The target is a polymerase nucleotidyl transferase domain-containing protein from Eubacteriales.

Target sequence: MRHSWKCVTNERFKNQQYIFPTQQADVLRLVQGAKNDHNVKRIIIFGSSVTAQCNPWSDIDVYFEEEKDLLHFSFAGIEAAVDFWTNFTVDEALLAEIEEKGVCVYER

Starting minibinder sequence: SKKERKEKLVEEARKIIKEGLKKSDEAIEANENDEEKKKSAKGLKKAVKQLEKDLNKDEDSAQSTLAKGEAILAVLEQALEEAEAAQ

Predicted structure:
């Protein structure tokens, strides 16, 4: 059972209600970037940003599912530090956590 | 003008900070007998105070401060609604 919150950005994204409000603006920026990058298939947010225990200054833990292993991500306009993994860099234990507890915010 | 827009953002950010401090105190009081929720409200108060420090240090942070402050306010308002419903 997930906590849900008010959506506080002027543009909505998939499953936004499950993202801690202080993180929503930065997550929206990630989603907007993915719309212009056909290599990105899914974005899943995990860690504290999808829990009630989020610190408003927390890093954003993000998983990018990519078709090809490319080093082309833009975090322009994002204030929080982004800790990112991809399907090419994640280990099995972390991927299981991401799939179980993460919030998919973008899927192509 | 660009200068007038920045000054308006700073003014709005300071209003959000004042509202955030007020709502965090209300949430702390409303949850006095729930240690977990009381701790959460205190953490949000600390976050609002940090936003004020950031704005005082650099007014170019006004847009970020406003956005984070509005998000914190939304969490506090929801917590207060939940506390009222529980009474």
């Amino acid at each position: 059972m997930r906590h849900s919150w008010k959506c506080v950005t002027n543009e909505r994204f998939k499953n936004q209600q499950y993202i801690f409000p202080t993180q929503q603006a930065d997550v929206l920026r990630l989603v907007q970037g993915a719309k212009n990058d056909h290599n990105v298939k899914r974005i899943i947010i995990f860690g504290s940003s999808v829990t009630a225990q989020c610190n408003p200054w927390s890093d954003i833990d993000v998983y990018f599912e990519e078709e090809k292993d490319l080093l082309h991500f833009s975090f322009a306009g994002i204030e929080a530090a982004v800790d990112f993994w991809t399907n090419f860099t994640v280990d099995e234990a972390l991927l299981a956590e991401i799939e179980e507890k993460g919030v998919c915010v973008y899927e192509r | 003008s660009k200068k007038e827009r920045k000054e308006k953002l700073v003014e709005e950010a300071r209003k959000i900070i004042k509202e955030g401090l007020k709502k965090s105190d209300e949430a702390i009081e409303a949850n006095e007998n729930d240690e977990e929720k009381k701790k959460s409200a205190k953490g949000l108060k600390k976050a609002v105070k940090q936003l004020e420090k950031d704005l005082n240090k650099d007014e170019d942070s006004a847009q970020s401060t406003l956005a984070k402050g509005e998000a914190i306010l939304a969490v506090l308002e929801q917590a207060l609604e939940e506390a009222e419903a529980a009474q």

All structures and binding outcomes here are computed predictions, with no measurements behind them.

## Variant 1: positions 74 and 78

The starting design, the first template, receives A to Y at position 74 and Q to Y at position 78, both in helix 3. Binder A74 rests against target K6, while Q78 touches target W5 and hydrogen-bonds to the S4 backbone. With these replacements, predicted association with the target seems to deteriorate sharply. No reliable bound arrangement emerges, possibly because one or both rings are too bulky.

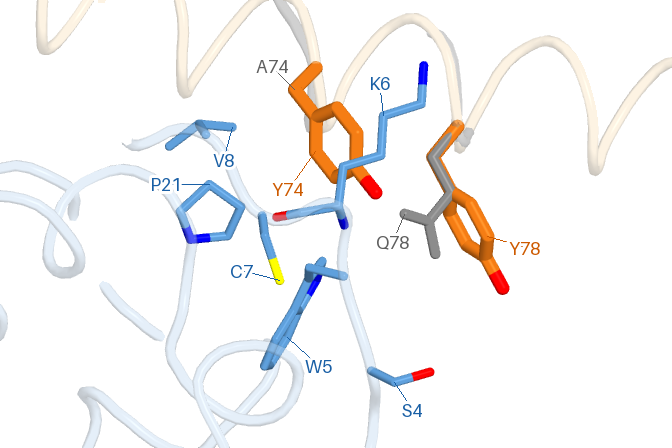
A to Y at positions 74 and 78, overlaid on the template's pose, with old side chains gray, new ones orange and target residues, including S4, W5 and K6, blue. In every panel, a dashed line is a polar contact in that particular model; the text counts only contacts that most of the models share.

## Variant 2: positions 71 and 78

The replacements are A to T at position 71 and Q to W at position 78. Binder A71, in helix 3, sits against target P21 and T22, and Q78 meets target S4 and W5. In silico, the pair should greatly lower affinity. The binder cannot be placed with confidence; crowding at either site or loss of the glutamine's hydrogen bond could be responsible.

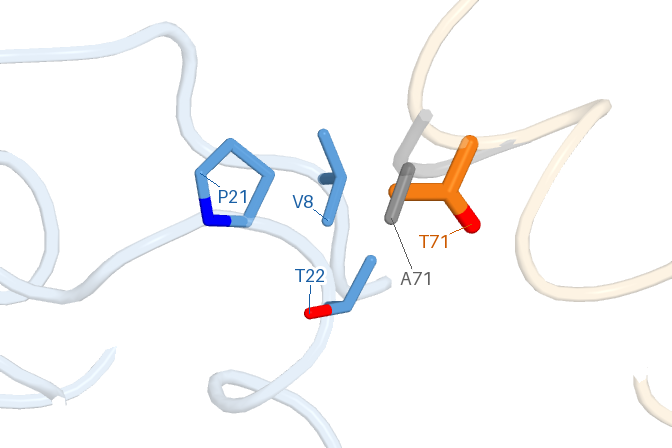
A to T at position 71, with target V8, P21 and T22.

## Variant 3: positions 40 and 67

This variant combines S to K at position 40, in helix 2, with A to E at position 67, in helix 3. Neither original residue contacts the target consistently. The variant is predicted to bind far better and becomes the template.

Binder K40 reaches target A52, E67 lies against target A25 and forms a salt bridge with R29, and binder Q78 gains contact with target K6. The salt bridge plausibly outweighs repulsion from nearby target D26 and E79, although the gain cannot be assigned to either replacement alone.

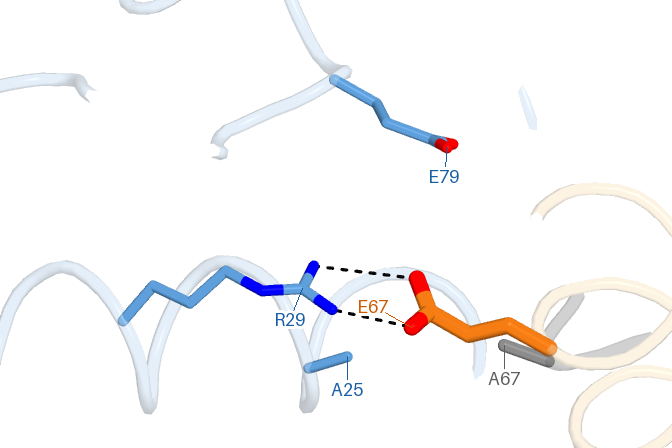
A to E at position 67, with target A25, R29 and E79.

## Variant 4: positions 67 and 82

Helix 3 receives E to W at position 67 and E to L at position 82. Binder E67 pairs with target R29, whereas E82 only grazes target H3. With both changes, modelled association seems to deteriorate greatly. No dependable complex is obtained, perhaps because tryptophan removes the salt bridge while adding bulk.

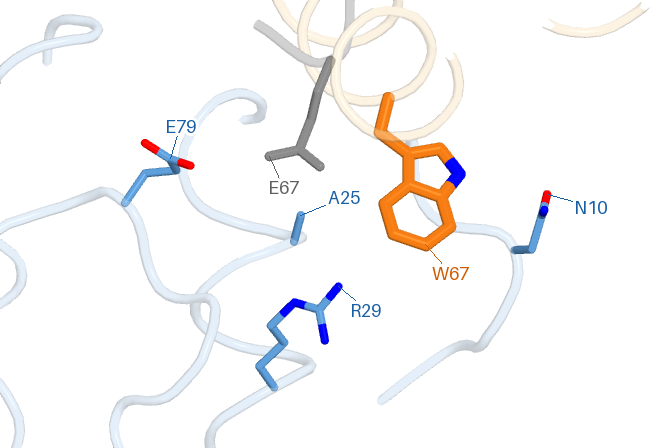
E to W at position 67, with target N10, A25, R29 and E79.

## Variant 5: position 74

A to E at position 74 alters the binder alanine that lies against target K6. In silico, this replacement should lower affinity substantially. Although glutamate could in principle pair with lysine, the binder has no well-defined placement. The site probably suits a small side chain better than a complementary charge.

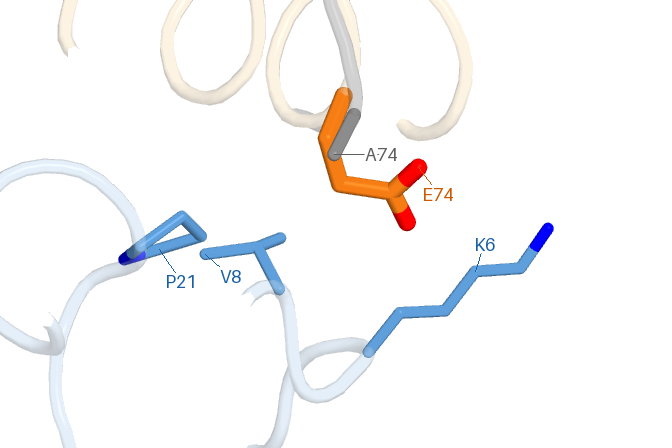
A to E at position 74, with target K6, V8 and P21.

## Variant 6: positions 67 and 71

E to I at position 67 accompanies A to T at position 71. Binder E67 contacts target A25 and R29, and A71 contacts target P21 and T22. The variant is predicted to bind far worse, and its contacts cannot be resolved. It lacks the charge that pairs with target R29, and both new side chains are beta-branched, which may suit a closely packed helix poorly.

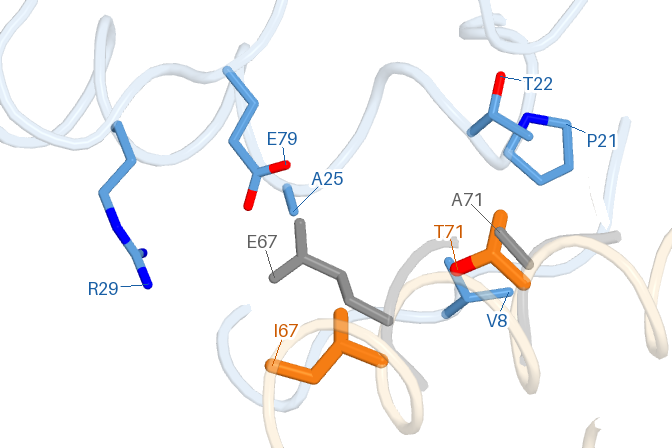
E to I at position 67 and A to T at position 71, with target P21, T22, A25 and R29.

## Variant 7: positions 67 and 78

The replacements are E to G at position 67 and Q to K at position 78. Binder E67 bridges to target R29, while Q78 touches target W5 and K6 and hydrogen-bonds to the S4 and K6 backbone. With this pair, computed association seems to deteriorate.

Binder G67 makes no lasting contact, and K78 retains only target W5. Binder A74 gains target P21, but binder Q50, S64 and K68 lose contacts with target W57, E79 and P56, respectively. Missing polar interactions at both replaced sites may contribute.

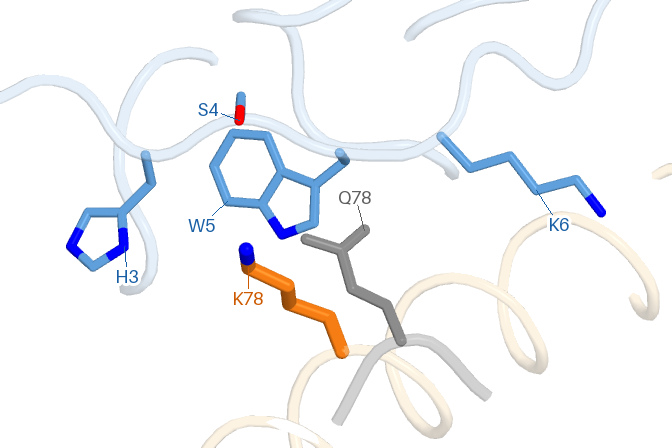
Q to K at position 78, with target H3, S4, W5 and K6.

## Variant 8: position 72

I to A at position 72 shortens a helix 3 side chain that presses against target P56. In silico, the replacement should lower affinity markedly. Binder A72 merely brushes target T22. Binder K68 loses its hydrogen bond to the target P56 backbone and Q78 its packing against target K6, although binder E77 gains a salt bridge to that lysine. Isoleucine's hydrophobic bulk likely helps seat the helix.

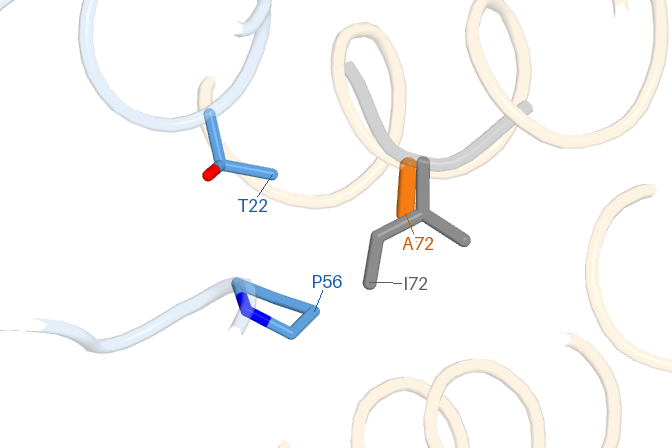
I to A at position 72, with target T22 and P56.

## Variant 9: positions 71 and 78

A to Q at position 71 is paired with Q to E at position 78. Binder A71 faces target P21 and T22, and Q78 engages target S4, W5 and K6. The variant is expected to bind far worse, and no trustworthy binding mode is found. Glutamine may overfill the alanine's site, while glutamate lacks the amide that can donate hydrogen bonds to backbone carbonyls.

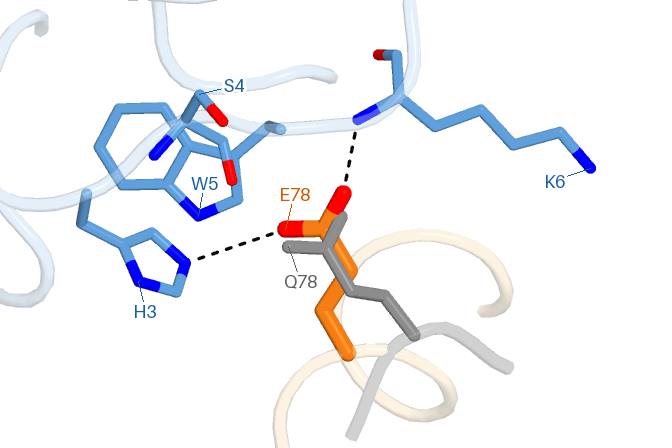
Q to E at position 78, with target H3, S4, W5 and K6.

## Variant 10: position 43

G to I at position 43 adds a side chain in helix 2, where glycine has no persistent target contact. With this replacement, predicted association seems to improve, and the variant becomes the template, retaining K40 and E67.

Binder I43 lies against target W57, and binder K40 gains contact with target F20 and a hydrogen bond to the C54 backbone. Binder Q50, K68 and Q78 give up interactions with target W57, P56 and K6, respectively. Covering the tryptophan with a hydrophobic group probably outweighs these losses, and replacing glycine may also steady the helix.

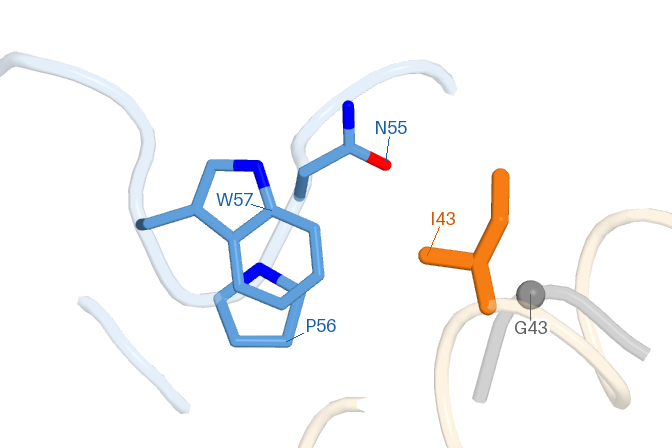
G to I at position 43, with target N55, P56 and W57.

## Variant 11: positions 44 and 77

This variant carries L to H at position 44, in helix 2, and E to D at position 77, in helix 3. Binder L44 contacts target P56, and E77 lightly touches target K6. In silico, the combination should lower affinity.

Binder H44 touches target F20 and P56, while D77 has no regular partner. Binder K40 loses target F20 and C54, and I72 loses target P56. The more polar histidine may disturb its neighbours' packing, but its effect is not isolated.

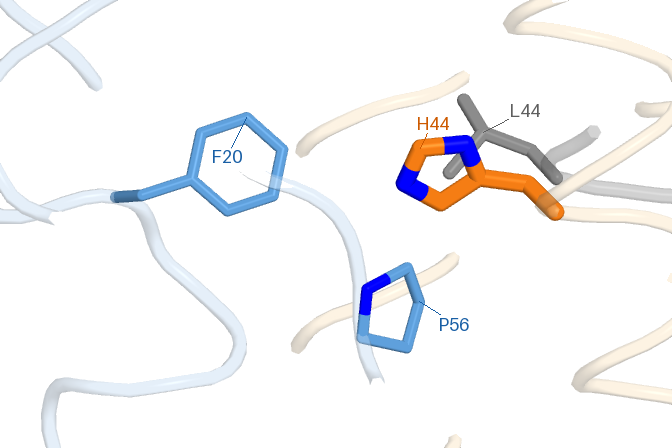
L to H at position 44, with target F20 and P56.

## Variant 12: positions 74 and 75

Helix 3 receives A to F at position 74 and V to Y at position 75. Binder A74 meets target K6, and V75 nestles against target F20 and P21. The variant is predicted to bind far worse. Its position on the target is uncertain, suggesting too little room for one or both rings.

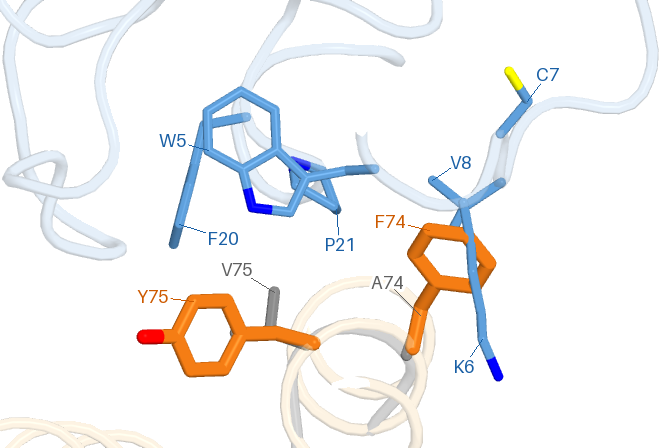
A to F at position 74 and V to Y at position 75, overlaid on the template's pose, with target K6, F20 and P21.

## Variant 13: position 81

E to P at position 81 replaces a helix 3 glutamate that forms a salt bridge with target K6. With proline here, modelled association seems to deteriorate severely. Binder P81 makes no sustained contact, and I72 loses target P56. Besides removing the charge, proline lacks a backbone amide hydrogen and may distort the helix.

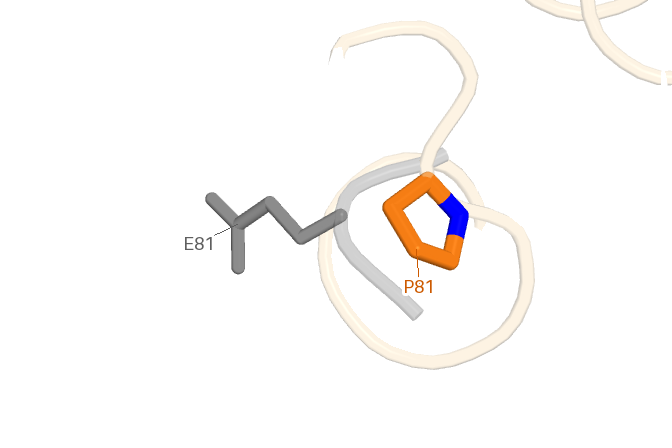
E to P at position 81, with the template overlaid on the variant's pose and no target residue near enough to draw.

## Variant 14: positions 67 and 81

The replacements are E to Y at position 67 and E to Q at position 81. These binder glutamates pair with target R29 and K6, respectively. In silico, the two changes should greatly lower affinity.

Neither new residue holds a target contact. Binder I72 leaves target P56, and binder S64 and Q78 lose hydrogen bonds to target E79 and the K6 backbone. Removing both salt bridges plausibly loosens helix 3 from the target along its length.

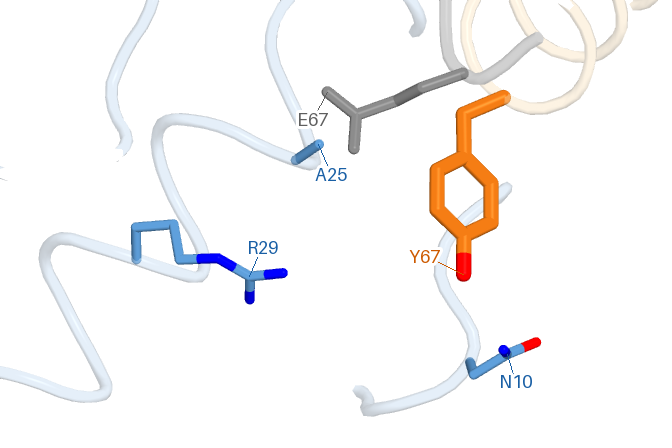
E to Y at position 67, with target N10, A25 and R29.

## Variant 15: position 67

E to W at position 67, now made alone, replaces the binder residue contacting target A25 and R29. The variant is predicted to bind far worse and yields no reliable complex. Tryptophan is thus unfavorable even without the position 82 change of variant 4, probably through both lost charge and added bulk.

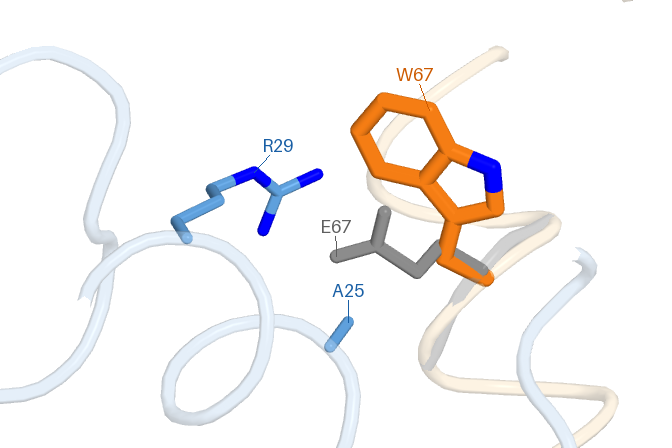
E to W at position 67, overlaid on the template's pose, with target A25 and R29.

## Variant 16: positions 43 and 81

I to V at position 43 accompanies E to Y at position 81. Binder I43 touches target W57, and E81 pairs with target K6. With these replacements, predicted association seems to deteriorate.

Binder V43 still reaches target W57, but Y81 finds no stable partner. Binder K40 loses target F20 and C54, and Q78 loses target W5. The missing salt bridge, the smaller hydrophobic group or both may explain the decline.

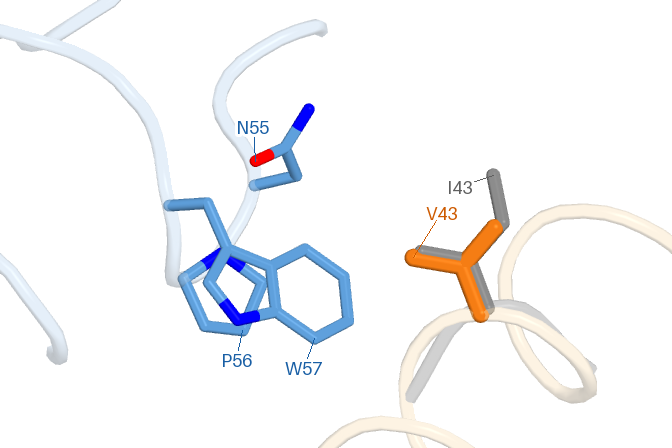
I to V at position 43, with target N55, P56 and W57.

## Final design

Variant 10 is the best design overall and is predicted to bind far better than the start. It carries S to K at position 40, G to I at position 43 and A to E at position 67, and its interface is modelled with confidence.

Final sequence: SKKERKEKLVEEARKIIKEGLKKSDEAIEANENDEEKKKKAKILKKAVKQLEKDLNKDEDSAQSTLEKGEAILAVLEQALEEAEAAQ

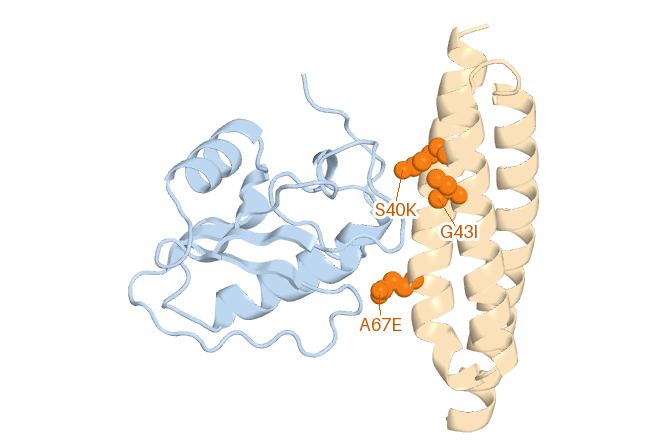
The final complex, with the target pale blue, the binder pale orange and side chains that differ from the start as orange spheres.

## What this target wants from a binder

The predictions favor aliphatic side chains against the target's prolines and aromatic rings. Binder I43, L44, A47 and I72 cover target P56 and W57, while V75 meets target F20 and P21. Single replacements support isoleucine over glycine at position 43 and over alanine at 72. Alanine appears preferable at position 74, against target K6, and at 71, against target P21 and T22, although 71 is changed only in pairs.

Around this core, the predictions favor binder glutamates at 67 and 81, opposite target R29 and K6. Binder K40 hydrogen-bonds to the target backbone at A52 and C54, Q78 does so at target S4 and K6, and binder S64 and K68 engage target E79. The individual contributions of these last four binder residues are untested.

The changes most clearly disfavored in the predictions are tryptophan at binder position 67, alanine at 72, glutamate at 74 and proline at 81. Paired replacements also argue, less directly, against losing either salt-bridging glutamate, enlarging residues 71, 74 or 75, and replacing Q78.